Editing an antibody against a Pedobacter lipocalin-like protein

How does an antibody grip a surface crowded with carboxylates? The site on this lipocalin-like domain-containing protein from Pedobacter lies mostly on strands rich in aspartate and glutamate, with a few aromatic and aliphatic side chains among them. Acidic groups are costly to strip of water, so a binder covering them generally has to supply charges or hydrogen bonds in return.

Target: MKKALLILFVAVASLTACKKDPEDKLQGRWNLTKAYFVESTNGTKTSEHNETYEKGDLYVVFDGNKISVYEDGELDDNGTFTATGNSITIKSNNGEEETNQLRWNSKKEFVITSEGTDVIGNTTYVYKSEMTFNKD

Starting antibody Fv: VH: EVQLVQSGAEVKKPGESLKISCKGSGYTFDKYYIGWVRQMPGKGLEWMGIINLKYNAARYSPSFQGQVTISADKSISTAYLQWSSLKASDTAMYYCARLFTNYPAFVFWGQGTLVTVSS VL: DIQMTQSPSSLSASVGDRVTITCRASQSRRSNLNWYQQKPGKAPKLLIYAAYNLASGVPSRFSGSGSGTDFTLTISSLQPEDFATYYCQQGRGNRSTFGQGTKVEVK

Here is the predicted structure of the unmutated complex.
């Protein structure tokens, strides 16, 4: 966005169709290539593993404001999305909504991270995942 | 202590409606999915579906889509499984269970509700 | 849809035996597989999640292995309380299914 256009759009900064916004960078097909999982109990790592994926095993397609998720060549879920420079929000067609941290390693590689916490008695479990996607 | 307490056993006739319940305690109820599992007499476990309690949004096994309704009332920490018209083949034990955070495994289970449908 | 086939359907074993139960998926599941134990008249109990992670409070004689299409639950030295039916479950979205079960009986 040029400086003159920035001044013009101060009052309308909510326009989401601007060139080079996060949704534009996500357009197209992206293959899951790596997944990293870690579990901690009361602050101590107790489990950790990595998985690798071949092209086409699991992929996502962003088309305009729509997202479709495919596993083993079959549609698994679909809905709409929005994104910022560091987050993605997906609203599934069944009404579910989830916001996850988004991190870019390059123009052709992004990572989705998520974290969950369970407290059972006096024990706190923390579960983290990092899912790496590469442009097709 | 996490607990899932289900409503009591039911004896019904074909064609009747039924709504059974699963009340959760000891955790933040709408933070986790609740699922339903059927076990027909002498048979194995069948995954029926799950519900995201925050959004009241259910997902069903293809075998159960359109056959049952999964719902919840967050104000009383309760999930439901409901039939509009029972069949004799619905005779089974029905379990509710809470999913593990961020992973689709059933970590806490209710005691089960036996539903008997006979003329 | 993903089909899960357990082997054997039943087995007879003695206390102290090493018991191995297998689960085969019709399509690759990676590590998206869980194991449950169920005793007569009781609700199932989670043993293993994500193929090889022990659930809280589960004894170390239980272990899980495998990836892709073939998964194994192992009991290294069977105890009296381990006579039960065991189920595998592939877990993901609206495609989750259970295997048909493996009954472990007293020899």
């Amino acid at each position: 966005m040029k400086k003159a256009l920035l001044i013009l759009f101060v009052a309308v900064a909510s326009l989401t169709a601007c060139k080079k916004d996060p949704e534009d960078k996500l357009q197209g097909r992206w293959n899951l290539t790596k997944a990293y999982f870690v579990e901690s109990t009361n602050g101590t790592k107790t489990s950790e593993h990595n998985e690798t994926y071949e092209k086409g095993d699991l992929y996502v397609v962003f088309d305009g404001n729509k997202i479709s998720v495919y596993e083993d060549g079959e549609l698994d879920d679909n809905g709409t999305f929005t994104a910022t420079g560091n987050s993605i929000t997906i609203k599934s067609n069944n009404g579910e909504e989830e916001t996850n941290q988004l991190r870019w390693n390059s123009k052709k590689e992004f990572v989705i991270t998520s974290e969950g916490t369970d407290v059972i008695g006096n024990t706190t479990y923390v579960y983290k995942s990092e899912m790496t996607f590469n442009k097709d | 202590e996490v607990q899932l307490v289900q409503s009591g056993a039911e004896v019904k006739k074909p064609g009747e409606s039924l709504k059974i319940s699963c009340k959760g305690s000891g955790y933040t109820f709408d933070k986790y999915y609740i699922g339903w599992v059927r076990q027909m007499p002498g048979k194995g476990l069948e995954w029926m579906g799950i519900i995201n309690l925050k959004y009241n949004a259910a997902r069903y096994s293809p075998s159960f889509q359109g056959q049952v309704t999964i719902s919840a009332d967050k104000s009383i920490s309760t999930a439901y499984l409901q039939w509009s018209s029972l069949k004799a083949s619905d005779t089974a034990m029905y379990y509710c269970a809470r999913l593990f955070t961020n992973y689709p495994a059933f970590v806490f289970w209710g005691q089960g509700t036996l539903v008997t449908v006979s003329s | 849809d993903i089909q899960m086939t357990q082997s054997p359907s039943s087995l007879s074993a003695s206390v102290g035996d090493r018991v191995t139960i297998t689960c085969r998926a019709s399509q690759s599941r990676r590590s998206n597989l869980n194991w449950y134990q169920q005793k007569p008249g009781k609700a199932p109990k989670l043993l293993i999640y994500a193929a090889y992670n022990l659930a809280s409070g589960v004894p170390s004689r239980f272990s899980g292995s495998g990836s892709g299409t073939d998964f194994t639950l192992t009991i290294s030295s069977l105890q009296p309380e381990d006579f039960a039916t065991y189920y595998c479950q592939q877990g993901r979205g609206n495609r989750s299914t259970f295997g048909q079960g493996t009954k472990v009986e007293v020899k």

All structures and binding effects here are model predictions, not experimental findings. Numbering is sequential along each chain. Antibody residues carry HC (heavy chain) or LC (light chain), and unprefixed residues belong to the target. Each variant is compared with the parent, the best design so far.

LC Y52N with LC R92I may weaken binding relative to the starting design. In CDR-L3, LC R92 lies against E71 and forms a salt bridge, whereas isoleucine only grazes K2. In CDR-L2, LC Y52's faint contact with H49 disappears, as does the LC N53 hydrogen bond to S47. The lost charge pair is a plausible cause, though the edits are not separated.

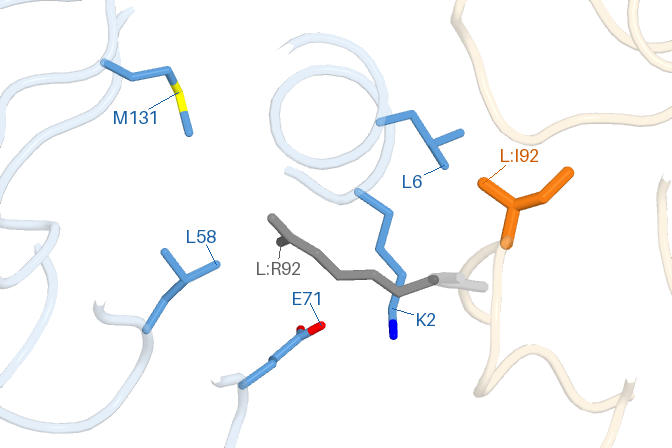
LC R92I near target E71 and K2, with the old side chain gray, the new one orange and target residues blue. Only one of the repeated predictions is pictured each time, with dashes for its possible hydrogen bonds; a bond that most other predictions lack is treated as absent in the text.

The variant bearing HC A57M is predicted to bind far worse than the parent. This CDR-H2 alanine rests against N94 and E96, and with methionine the model cannot place the antibody reliably. There may be too little room for a long side chain.

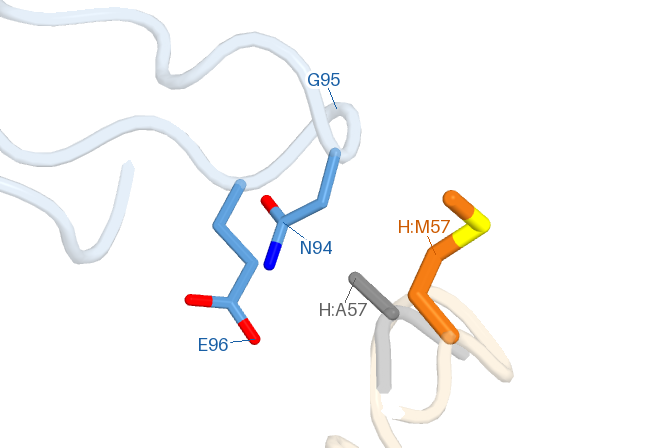
HC A57M near target N94, G95 and E96.

Combining HC Y55K, HC R59A, HC F108W and LC Y52H has a strongly negative predicted effect. In the parent, HC Y55 covers E96 and E97, HC R59 pairs with D77 and E96 and hydrogen-bonds to S92, HC F108 meets I120, and LC Y52 brushes H49. No trustworthy pose emerges, so the damage cannot be apportioned.

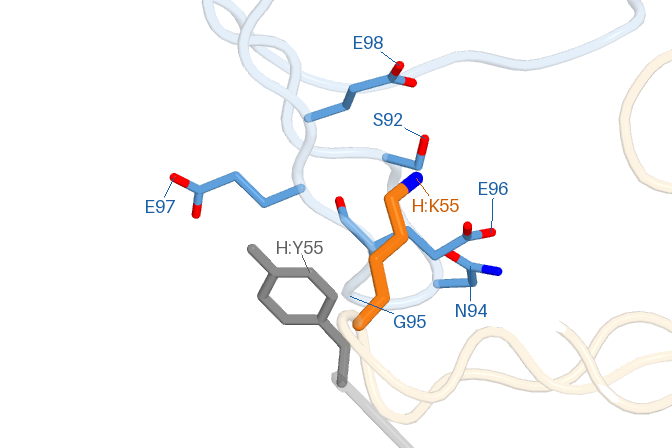
HC Y55K laid onto the parent's pose, near target S92, G95, E96 and E97.

With LC Y49V and LC R95W, binding is likely looser. The framework tyrosine hydrogen-bonds to E39 and the CDR-L3 arginine forms a salt bridge with E74. Neither replacement holds a lasting contact, and the antibody shifts, trading bonds elsewhere. Both edits take a partner from a carboxylate, which probably explains the decline.

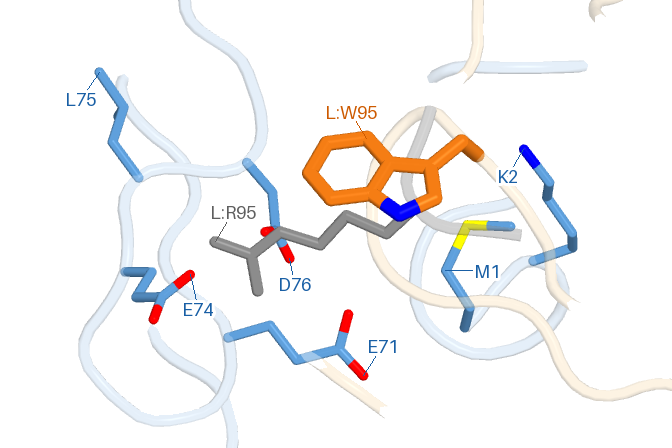
LC R95W near target E71, E74, L75 and D76.

LC G93K may strengthen binding. The CDR-L3 glycine has no stable contact, and lysine just reaches E96. LC D1 and LC I2 also gain contacts with E74 and D72, although the first brings like charges together, and HC Y32 loses a hydrogen bond. Added positive charge may suit this acidic surface even without a salt bridge. This variant becomes the parent.

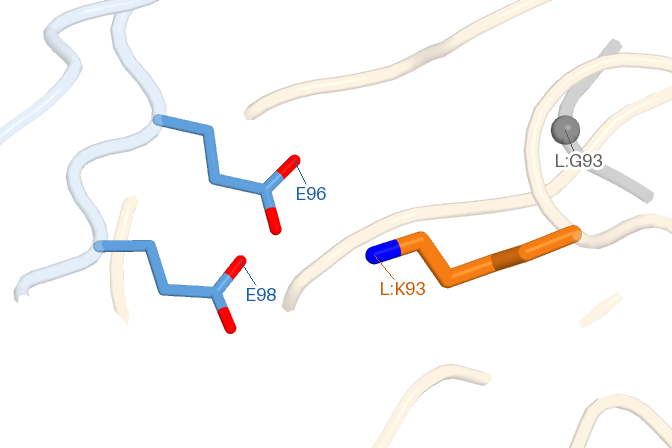
LC G93K near target E96 and E98.

The variant bearing HC R98I is expected to hold the target less well. The CDR-H3 arginine forms a salt bridge with D118, while isoleucine merely skims I120. HC V2 and HC Y32 gain packing against I120, but this apparently cannot repay the lost charge pair.

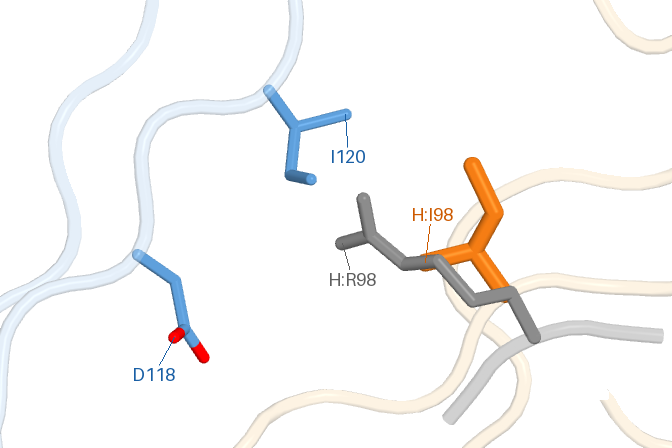
HC R98I near target D118 and I120.

The predicted effect of HC N102G with LC N32R is positive. In CDR-H3, glycine gives up asparagine's hydrogen bond to the E115 backbone and its packing on G116, while nearby HC F100 gains contact with Y125. In CDR-L1, arginine turns an idle position into a salt bridge with E71. Either the new charge or a resettled CDR-H3 could be responsible, and both edits carry forward.

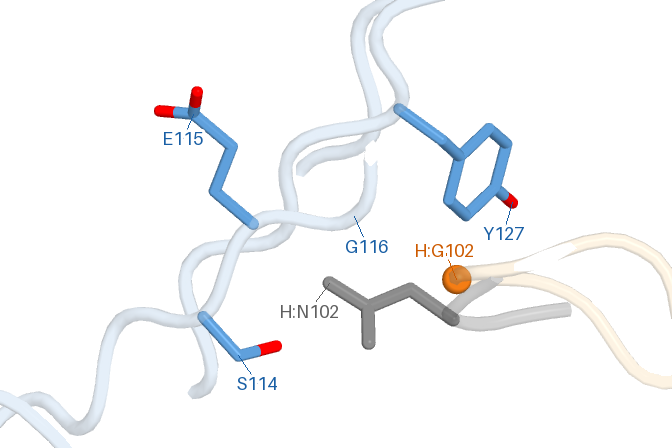
HC N102G near target E115, G116 and Y127.

With HC Y55I and LC S56R, binding is likely much looser. The CDR-H2 tyrosine spans G95 to E97 and hydrogen-bonds to the E97 backbone. Isoleucine keeps only G95 and E96, and neighboring contacts with N94 and E96 lapse. In CDR-L2, arginine lies against Y125, which serine only grazed. Losing the broad ring may unsettle CDR-H2, but the arginine could share the blame.

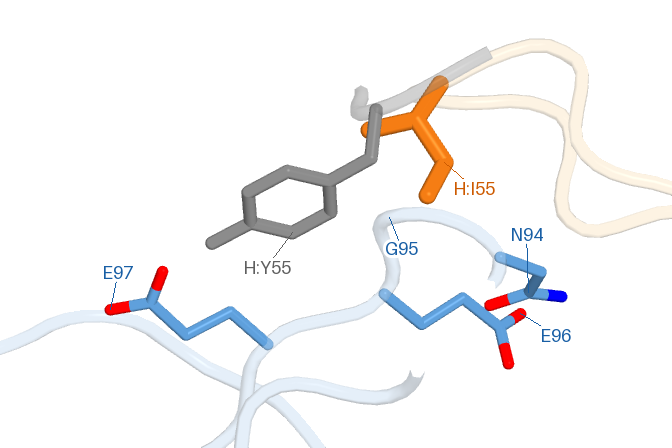
HC Y55I near target G95, E96 and E97.

HC Y33S, HC L99T, HC G102V and LC S31T together may weaken binding greatly. Serine loses the CDR-H1 tyrosine's packing and hydrogen bond at E96, and HC T99 loses a faint contact with D118. Valine presses on Y127, which glycine only brushed, while other CDR-H3 contacts fall away. LC T31 still bonds to E51 but no longer to H49. Uncovering E96 is one suspect among several.

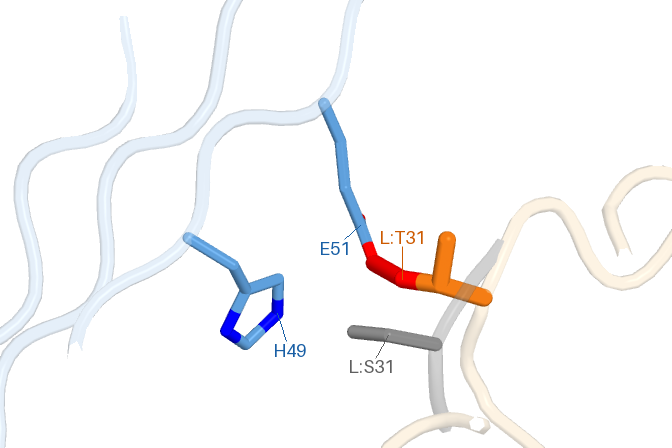
LC S31T near target H49 and E51.

The variant bearing HC A57Q is predicted to bind far worse. Glutamine retains alanine's contact with N94 but loses E96, and the antibody shifts, costing CDR-H3 contacts with T117, D118 and Y125. Since polar glutamine and nonpolar methionine both fare badly, size is the likely problem.

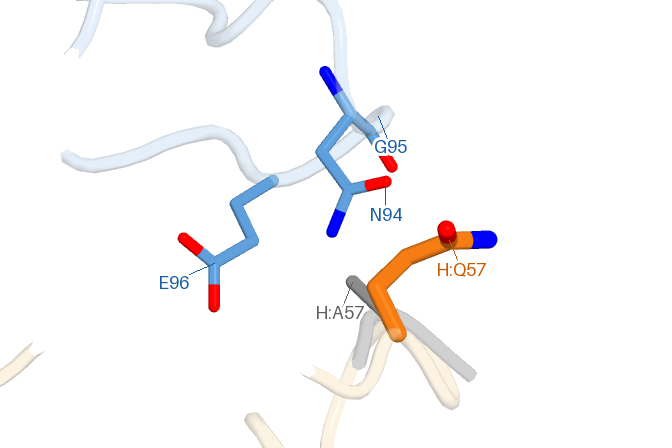
HC A57Q near target N94, G95 and E96.

LC S31Q with LC A55L has a positive predicted effect. In CDR-L1, glutamine trades serine's side-chain hydrogen bonds for packing against H49 and keeps the backbone bond to E51. In CDR-L2, leucine reaches the edge of I120 and Y125, where alanine had no stable contact. Neighboring LC S56 gains hydrogen bonds to T123 and Y125, though LC R29 releases E71. A closer fit of CDR-L2 may be the benefit, and both edits join the parent.

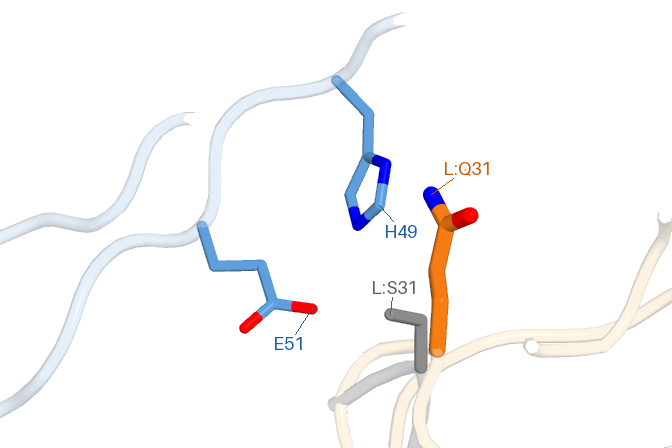
LC S31Q near target H49 and E51.

With HC R98K and HC F108Y, binding is likely looser. Lysine keeps the charge but not the salt bridge to D118, and tyrosine only skims I120, where phenylalanine packed. The antibody shifts and finds new charge pairs elsewhere. Arginine's reach and forked tip may matter at D118, although the added hydroxyl could also hurt.

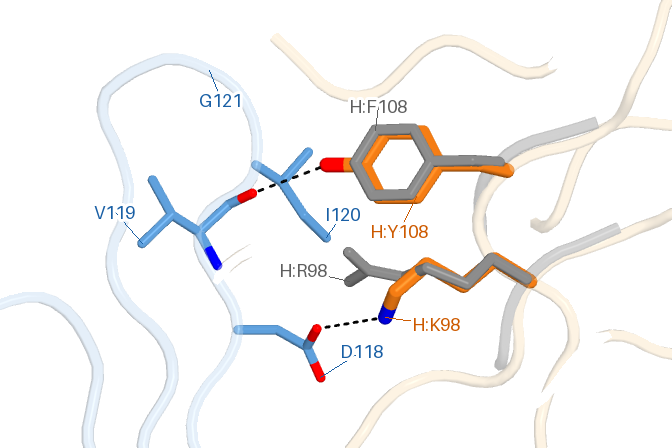
HC R98K and HC F108Y near target D118 and I120.

HC Y32H may weaken binding. In this parent the CDR-H1 tyrosine only brushes T117 and D118, and histidine brushes D118 alone. HC F100 also loses contact with I120. The larger ring may support nearby CDR-H3, but these small changes explain little.

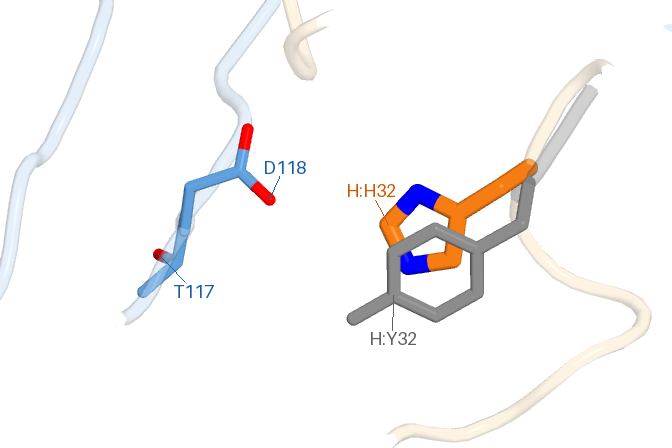
HC Y32H near target T117 and D118.

The variant bearing HC L53P, HC T101K, HC P104F and LC Y52T is predicted to bind better. Lysine surrenders threonine's packing and hydrogen bonds along G116 to D118, and only grazes D118 and Y127. The other three positions have no lasting contact before or after. HC Y32 now engages T117 and D118, and HC Y103 bonds to E39, while some contacts with E71 and E97 lapse. The direct contacts do not explain the gain, which may reflect loop shape or added charge. All four edits carry forward.

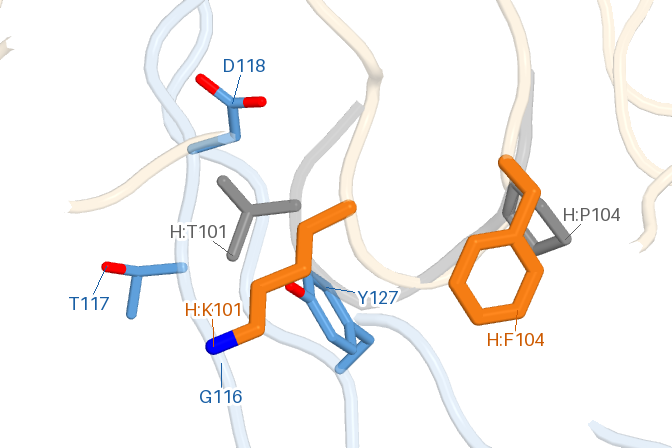
HC T101K and HC P104F near target T117, D118 and Y127.

The predicted effect of LC L55K is negative. Leucine now packs against I120, whereas lysine finds no stable partner. HC F100 also loses I120, and LC Y49 loses Y125. This nonpolar patch appears to prefer a hydrocarbon side chain, however acidic the wider surface.

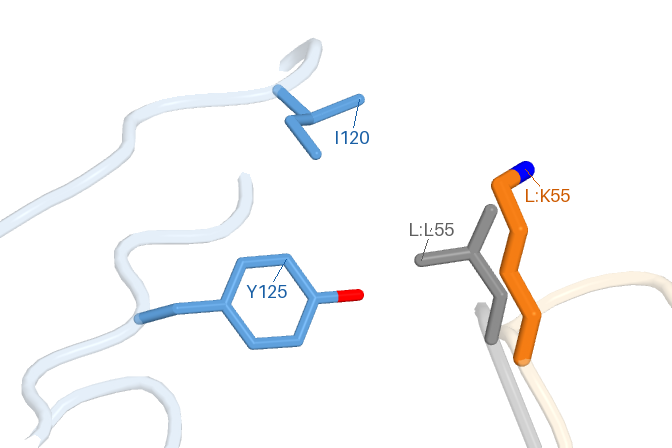
LC L55K near target I120 and Y125.

The best design overall carries HC L53P, HC T101K, HC N102G and HC P104F, with LC S31Q, LC N32R, LC Y52T, LC A55L and LC G93K. It is predicted to bind far better than the start, with a confidently modelled interface.

Final antibody Fv: VH: EVQLVQSGAEVKKPGESLKISCKGSGYTFDKYYIGWVRQMPGKGLEWMGIINPKYNAARYSPSFQGQVTISADKSISTAYLQWSSLKASDTAMYYCARLFKGYFAFVFWGQGTLVTVSS VL: DIQMTQSPSSLSASVGDRVTITCRASQSRRQRLNWYQQKPGKAPKLLIYAATNLLSGVPSRFSGSGSGTDFTLTISSLQPEDFATYYCQQGRKNRSTFGQGTKVEVK

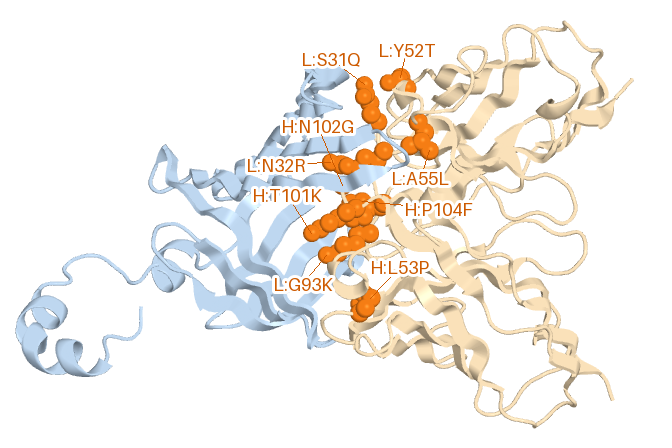
The final complex, with the target pale blue, the antibody pale orange and side chains that differ from the start as orange spheres.

The predictions favor positive charges that meet this target's carboxylates, chiefly arginines: HC R98 at D118, HC R59 at D77 and E96, and LC R29, LC R30, LC R32, LC R92 and LC R95 across E51, D57, E71, D72, E74 and D76. They also favor lysine at LC 93, tyrosines at HC 33 and HC 55 around E96, tyrosine at HC 32 beside T117 and D118, and LC Y49 bonding to E39. The patch around I120 and Y125 suits nonpolar side chains, supplied by HC F100, HC V107, HC F108 and LC L55.

The clearest things to avoid, judging by single-edit predictions, are a long side chain at HC 57, a hydrophobic replacement for HC R98, histidine at HC 32 and lysine at LC 55. The other preferences rest on grouped edits or modelled contacts alone and are less certain.